The starting design was an antibody Fv of 222 residues, modelled against a largely helical surface of a bacterial nucleotidyltransferase. The gains, losses and neutral effects described here are computational estimates, as are all the structures.

Target sequence: MAARIPVDRARIAEFCRRHHIRRLALFGSVLRDDFRPDSDVDVLVEFEPGRTPGLAFFSMQDELSELLGRRVDLNTPGDLSRYFRDEVLREAENQYVAA

Starting design: VH: QVQLVQSGAEVKKPGSSVKVSCKASGYTFTSSPIHWVRQAPGQGLEWIGYIFTSTGRTEYNQKFKDKATITADESTNTAYMELSSLRSEDTAVYYCARVYGDNMYWGQGTLVTVSS VL: DIQMTQSPSTLSASVGDRVTITCSASSSVNYVHWYQQKPGKAPKLLIYTTSNLQSGVPARFSGSGSGTEFTLTISSLQPDDFATYYCHQMKRSPYTFGQGTKVEVK

This is the structural model for those sequences.
Amino acid sequence: MAARIPVDRARIAEFCRRHHIRRLALFGSVLRDDFRPDSDVDVLVEFEPGRTPGLAFFSMQDELSELLGRRVDLNTPGDLSRYFRDEVLREAENQYVAA
Amino acid sequence: QVQLVQSGAEVKKPGSSVKVSCKASGYTFTSSPIHWVRQAPGQGLEWIGYIFTSTGRTEYNQKFKDKATITADESTNTAYMELSSLRSEDTAVYYCARVYGDNMYWGQGTLVTVSS
Amino acid sequence: DIQMTQSPSTLSASVGDRVTITCSASSSVNYVHWYQQKPGKAPKLLIYTTSNLQSGVPARFSGSGSGTEFTLTISSLQPDDFATYYCHQMKRSPYTFGQGTKVEVK
């Protein structure tokens, strides 16, 4: 599946390096035909070991919303419902993976 | 030692404006946003908005979009909030706050009193 | 906007009581943050990300919950704990607070 919004991969990579993110991926409606002009963009992030943020996670959500031009719903794997986590992890489209 | 130090209390007449300052120290000013929160006397906390100090970009609670203007000056490590067309209901304590890591840092608050 | 509703608005309690404050969000927020505020002072962060105690906060404070329903618990109320408590969501702008719960002397 391909993202329904433009993504600046260079800006995303800079964002991820600055915030110690090893993987950033899109999932949910942004990858499907039911994505609407007013839809939030579901984003999955995995942090480098030992680098998981606390409150700063929510500032990242707003910064990433600016980068993507849409309201972002930022999630870690642990934030996902146990009932849907494995499906999301399989179907998410990577925008950044650390080397 | 992270500190947010705000300007002193202000007494203003209706229809005037006020600019509250929030000087940051003890951290890299551009590393996180500065938030503004108000509390009217005897009332709860209301989020006004924030500024990304690295870019100057702001976001506002729609309730305050036409009331508040948030700016920042990197050269002095200071954020500002200007309140325009003051009315008596704008009387409140105004706080700046910063989220970084697992911590939240608050300024001491600035009382703005609007009275004839 | 996500509405944060605290219950109760006012709570009368005695030293030693177990105090529970609830916070309900109008849509899922995943996490809340809890603040204590005393008159004339800035709010003080007690608990971030639902259940993590801020440095220096006594262990009698705890938080739990998920999705739309969250609680702050004081296991044995102390004199220093008479204050107003706020929950706060930072998932979606505007970053709304609950209306507050005043814990006062019975």

Residues are numbered sequentially along each chain, and those of the antibody are marked heavy or light. Heavy CDR-H2 lay along the acidic helical face formed by target Asp62, Glu63 and Glu66. Heavy CDR-H3 and several light-chain side chains gathered around hydrophobic target Leu55 and Phe58, while light CDR-L3 made salt bridges to target Asp40 and Asp73. Each mutant was compared with its parent, the best design up to that point.

Mutating light Asn30 to Ser in CDR-L1 weakened predicted binding. The asparagine had no consistent contact with the target, and the mutant could not be placed reliably, so the contacts did not explain the loss.

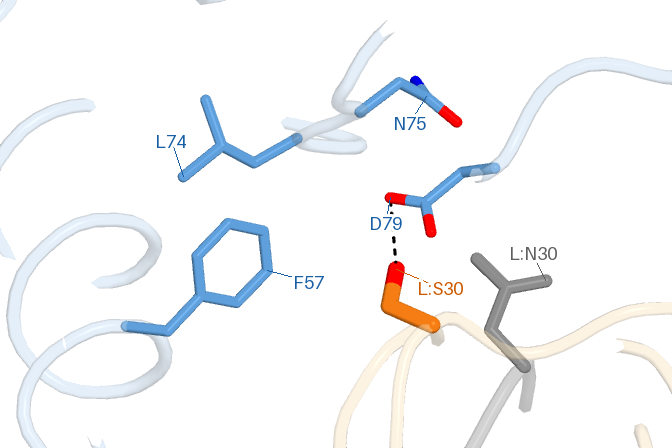
Light Asn30 to Ser near target Phe57, Leu74, Asn75 and Asp79, with the old side chain gray, the new one orange and target residues blue. Each close-up shows one of several predicted models, with close polar atoms joined by dashes; the discussion ignores those that don't recur across predictions.

Light Arg92 to Glu, in CDR-L3, ranked lower than the parent. The arginine had formed a salt bridge with target Asp40 and packed against target Arg71 despite their shared charge. The mutant's binding mode was uncertain, but any attraction between glutamate and target Arg71 apparently failed to make up for the lost bridge.

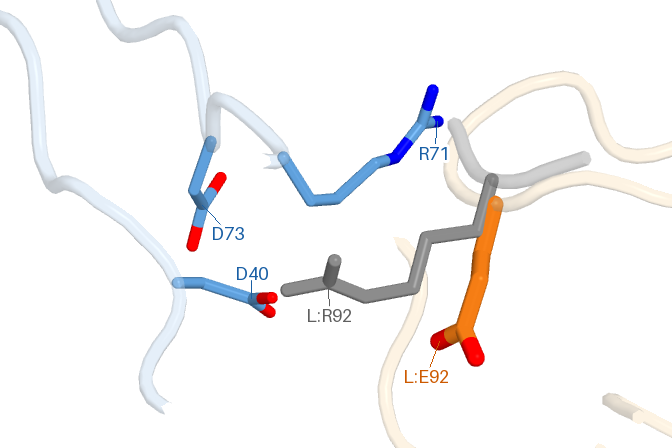
Light Arg92 to Glu, overlaid on the parent's pose, with target Asp40, Arg71 and Asp73.

Heavy Asn103 to Tyr, in CDR-H3, was predicted to impair binding. The asparagine had only grazed target Leu55. An aromatic ring can pack well against leucine, but no convincing complex emerged, perhaps because the loop could not accommodate the ring.

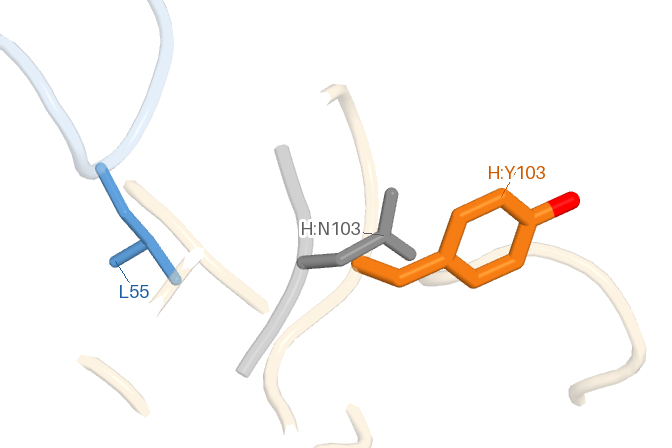
Heavy Asn103 to Tyr, superimposed on the parent's pose, beside target Leu55.

With light Arg92 changed to Leu, computed binding went down sharply, and the mutant had no dependable orientation on the target. Leucine removed the like-charge clash with target Arg71 but could not pair with target Asp40. Both mutations at this position thus suggested that the salt bridge was worth more than the repulsion cost, although the contacts did not show why leucine fared worse than glutamate.

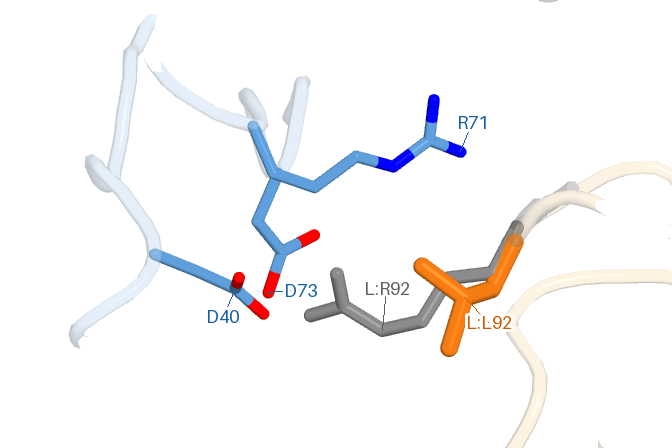
Light Arg92 to Leu, placed on the parent's pose, with target Asp40, Arg71 and Asp73.

Light Tyr31 to Leu, in CDR-L1, was expected to reduce affinity. The tyrosine had packed against target Phe58 and Asp79 and hydrogen-bonded to the aspartate. Leucine is hydrophobic but has neither a flat ring nor a hydroxyl, which may explain why this mutant did not settle into a clear position.

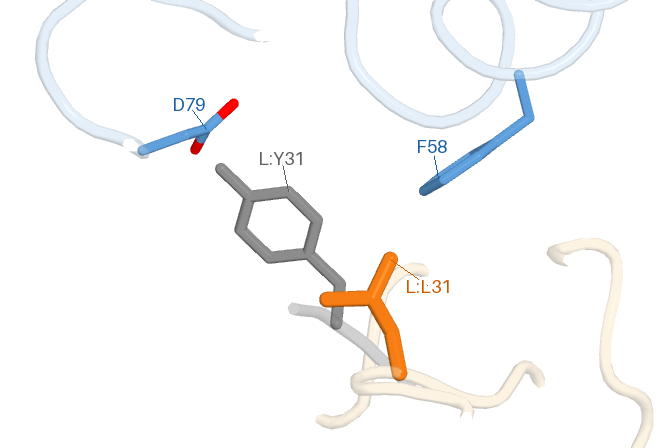
Light Tyr31 to Leu beside target Phe58 and Asp79.

A double mutant, heavy Val99 to Phe with light Lys91 to Asn, ranked far lower. The valine, in CDR-H3, had rested on target Leu55. The lysine, in CDR-L3, had made a salt bridge to target Asp73 and a backbone hydrogen bond to target Gln61. The new complex was poorly defined, and this mutant could not distinguish added bulk from lost charge as the cause.

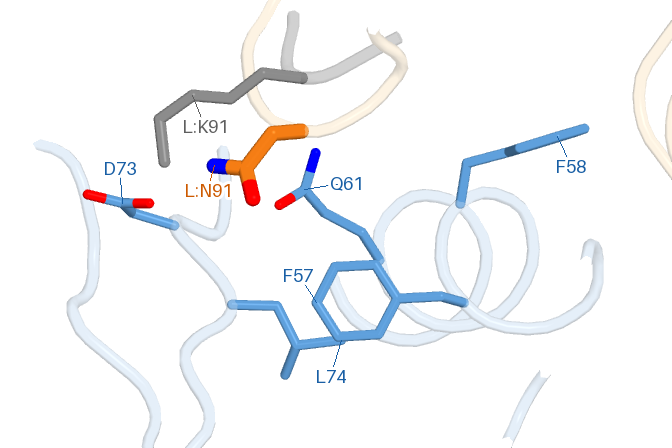
Light Lys91 to Asn with target Phe57, Phe58, Gln61, Asp73 and Leu74.

Changing light Lys91 to Thr, with no other mutation, made predicted binding much weaker. Again no trustworthy placement was found. Threonine, like asparagine, is short and uncharged, so both results fitted a need for a long, positive side chain reaching target Asp73.

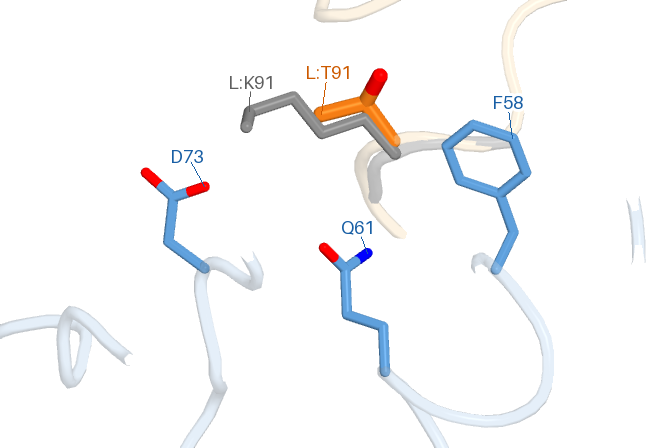
Light Lys91 to Thr, overlaid on the parent's pose, with target Phe58, Gln61 and Asp73.

Computed binding went down when light His33 was mutated to Pro. This CDR-L1 histidine had lain against target Leu55 and Phe58, and the mutant's fit was unresolved. Proline gives up the imidazole ring and constrains the backbone, and either effect could have disturbed packing on the hydrophobic patch.

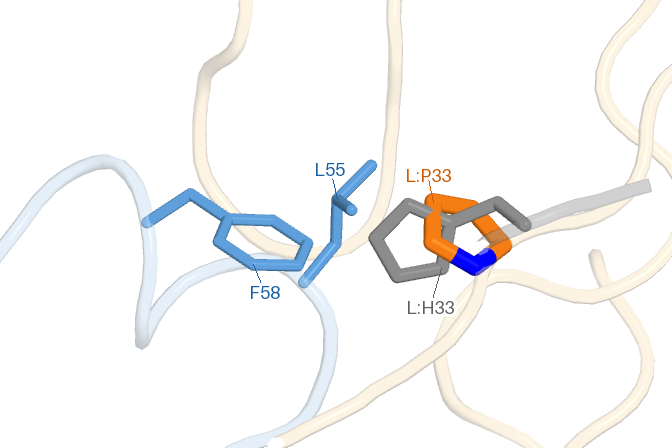
Light His33 to Pro near target Leu55 and Phe58.

Heavy Arg57 to Tyr, in CDR-H2, was predicted to improve binding greatly. The arginine had packed on target Glu66 and formed a salt bridge with it, whereas the tyrosine lay across both target Ser65 and Glu66. Further packing appeared between heavy Pro33 and target Asp62, heavy Phe52 and target Glu66, and heavy Glu59 and target Arg71. Light Arg92 also no longer sat close to the like charge of target Arg71. A broad ring probably seated the antibody on the helix better than a flexible charged chain had. This mutant became the parent.

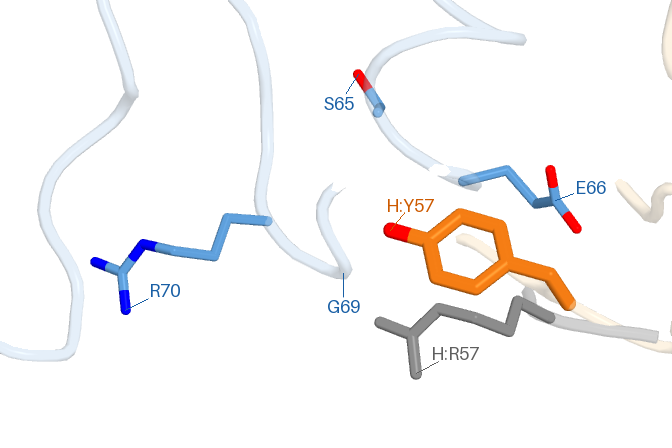
Heavy Arg57 to Tyr, with the old binder overlaid on the new pose, beside target Ser65, Glu66, Gly69 and Arg70.

Combining heavy Ser31 to Arg with heavy Tyr50 to Ser was expected to reduce affinity substantially. The CDR-H1 serine had just brushed target Glu63, and the CDR-H2 tyrosine had packed on target Asp62. Arginine might have paired with the glutamate, but no reliable model supported this. Crowding by the arginine and removal of the ring were both plausible causes.

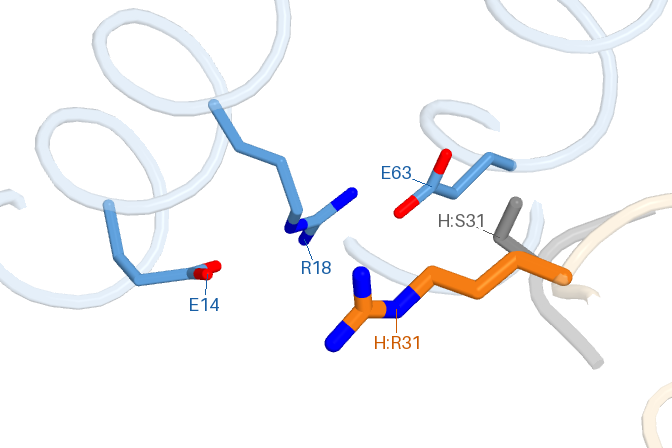
Heavy Ser31 to Arg, superimposed on the parent's pose, with target Glu14, Arg18 and Glu63.

Heavy Gly101 to Ala, in CDR-H3, left predicted binding essentially unchanged. In this parent the glycine only skimmed target Leu55 and Ala56. The alanine made no persistent contact, while heavy Val99 gained packing on target Ser59. A methyl group seemed to be tolerated without benefit, and the parent was retained.

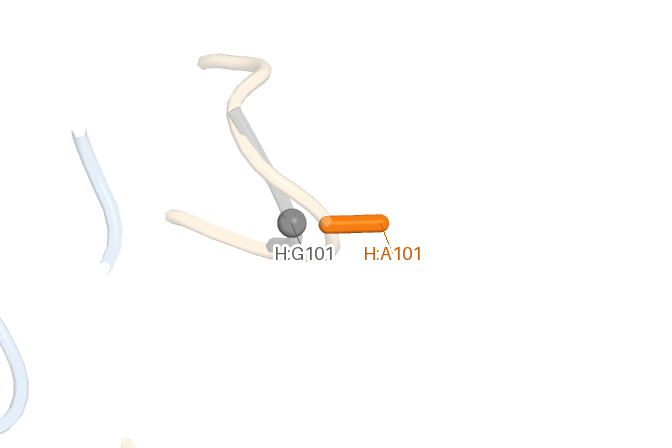
Heavy Gly101 to Ala, with no target residue near enough to be drawn.

The mutant carrying light Tyr95 to His ranked lower. The CDR-L3 tyrosine had both packed on target Asp62 and hydrogen-bonded to it, but the histidine scarcely reached that residue. Although histidine can donate a hydrogen bond, it was probably too short to do so here.

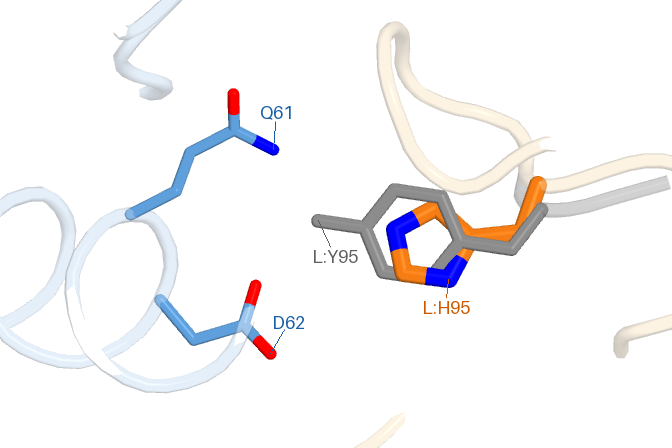
Light Tyr95 to His beside target Gln61 and Asp62.

For heavy Val99 to Ile, predicted binding was stronger. Both side chains packed on target Leu55, so the gain came without a new partner. Isoleucine keeps the beta-branched shape of valine and adds one carbon, which probably filled the space against the leucine more snugly. The mutation was carried forward alongside heavy Tyr57.

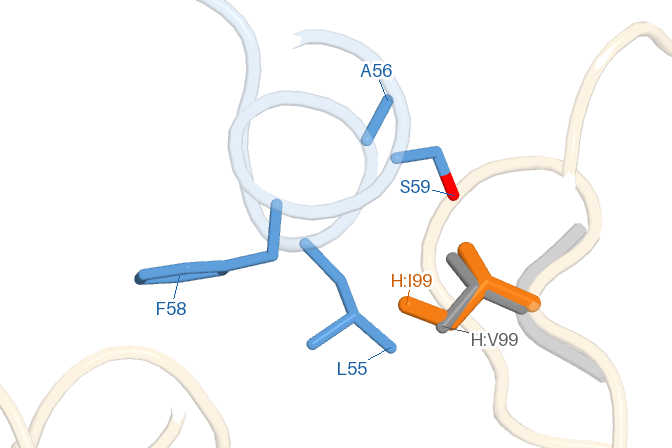
Heavy Val99 to Ile among target Leu55, Ala56, Phe58 and Ser59.

Heavy Gly101 to Ile was predicted to impair binding severely. The glycine's light touch on target Leu55 and Ala56 gave way to an ill-defined complex. Since alanine had been tolerated, this part of CDR-H3 seemed able to accept a methyl group but not a bulky, branched side chain.

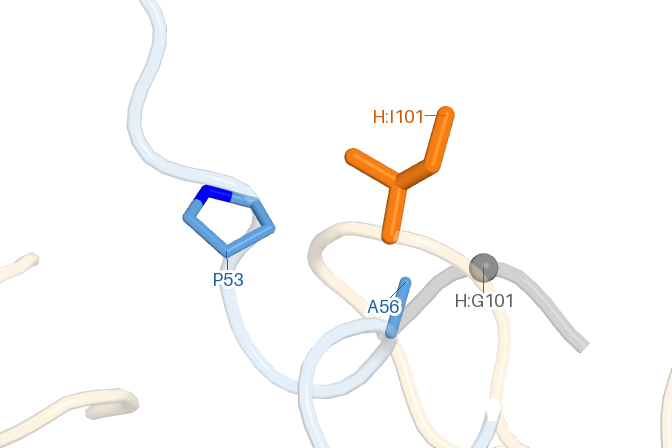
Heavy Gly101 to Ile near target Pro53 and Ala56.

When heavy Phe52 to Gln was paired with heavy Ile99 to Phe, computed binding went down steeply. The CDR-H2 ring had covered target Asp62, Glu63 and Glu66, and the isoleucine had packed on target Leu55. The mutant could not be positioned with any certainty. Phenylalanine at heavy position 99 had now appeared in two much lower-ranking mutants, but always with another mutation, so its own effect remained unknown.

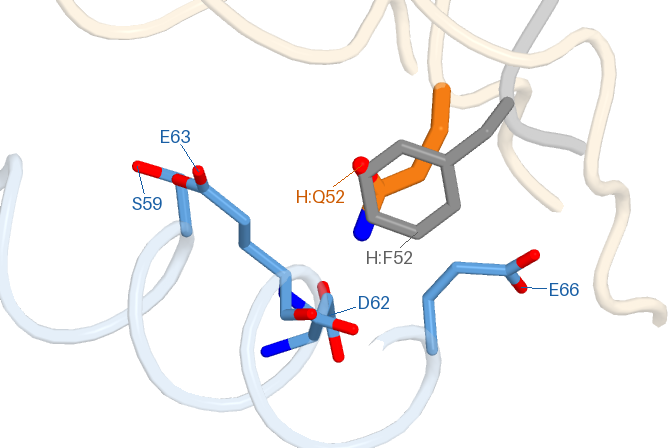
Heavy Phe52 to Gln with target Ser59, Asp62, Glu63 and Glu66.

Heavy Met104 to Val, in CDR-H3, ranked far below the parent. Either residue made only marginal contact with target Leu55. Hydrogen bonds appeared from heavy Tyr50 to target Asp62, and from the backbones of heavy Gly101 and light Lys91 to target Leu55 and Gln61, respectively. Packing was lost between heavy Ser31 and target Glu63, heavy Pro33 and target Asp62, and heavy Tyr57 and target Ser65. The methionine may have supported the loop and so set the antibody's angle on the helix, but the contacts did not readily explain so large a loss.

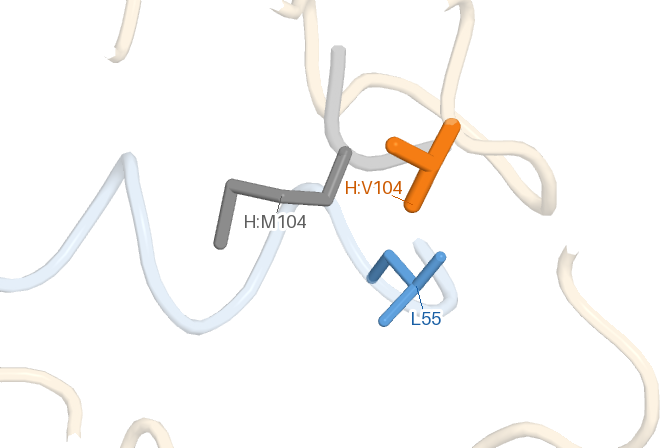
Heavy Met104 to Val near target Leu55.

Heavy Thr55 to Ser together with heavy Asn103 to Glu was expected to enhance affinity. In CDR-H2, the serine kept the threonine's hydrogen bond to target Glu66 but not its packing. In CDR-H3, the glutamate grazed target Leu55 much as the asparagine had. Heavy Tyr57 extended its packing to target Gly69, hinting at a small adjustment of CDR-H2. Neither mutation could be credited alone, and both were kept.

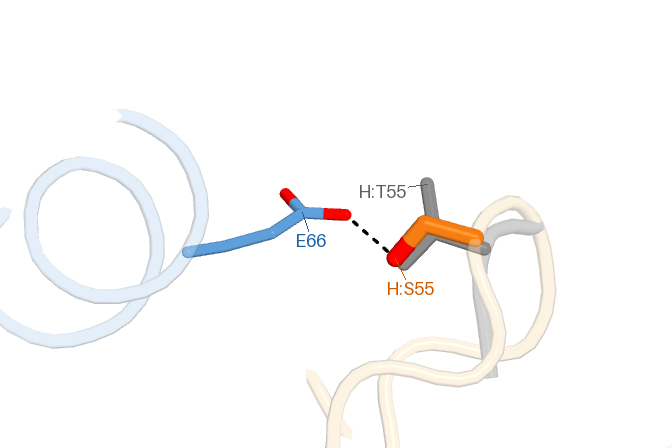
Heavy Thr55 to Ser beside target Glu66.

This mutant was the best design overall. It ranked far higher than the start, had a confidently modelled interface, and carried heavy Thr55 to Ser, Arg57 to Tyr, Val99 to Ile and Asn103 to Glu, with the light chain unchanged.

Final design: VH: QVQLVQSGAEVKKPGSSVKVSCKASGYTFTSSPIHWVRQAPGQGLEWIGYIFTSSGYTEYNQKFKDKATITADESTNTAYMELSSLRSEDTAVYYCARIYGDEMYWGQGTLVTVSS VL: DIQMTQSPSTLSASVGDRVTITCSASSSVNYVHWYQQKPGKAPKLLIYTTSNLQSGVPARFSGSGSGTEFTLTISSLQPDDFATYYCHQMKRSPYTFGQGTKVEVK

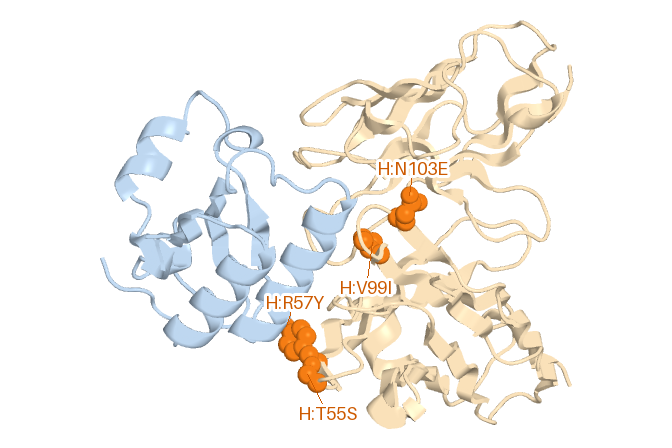
The whole final complex, with the target pale blue, the binder pale orange and side chains that differ from the start shown as orange spheres.

Along the target's acidic helix, the predictions favored aromatic packing. Heavy Tyr57 covered target Ser65, Glu66 and Gly69, and light Tyr95 supplied a ring and a hydroxyl for target Asp62. Heavy Tyr50 and Phe52 also lay on this face, and heavy Ser55 hydrogen-bonded to target Glu66, although none was tested alone. Positive charge was favored at light Lys91 and Arg92, opposite target Asp73 and Asp40.

At the hydrophobic patch, the predictions favored a branched aliphatic side chain, heavy Ile99, on target Leu55, and the rings of light Tyr31 and His33 on target Phe58, with the tyrosine also hydrogen-bonding to target Asp79. A small residue at heavy position 101 suited the close approach to target Ala56, beside the hydrogen bonds from heavy Asp102 to the target backbone. The predictions argued against removing the CDR-L3 positive charges, shrinking the contacting rings, or placing isoleucine at heavy position 101 or tyrosine at heavy position 103. They also favored keeping heavy Met104 and light Asn30, even though these made little or no direct contact with the target.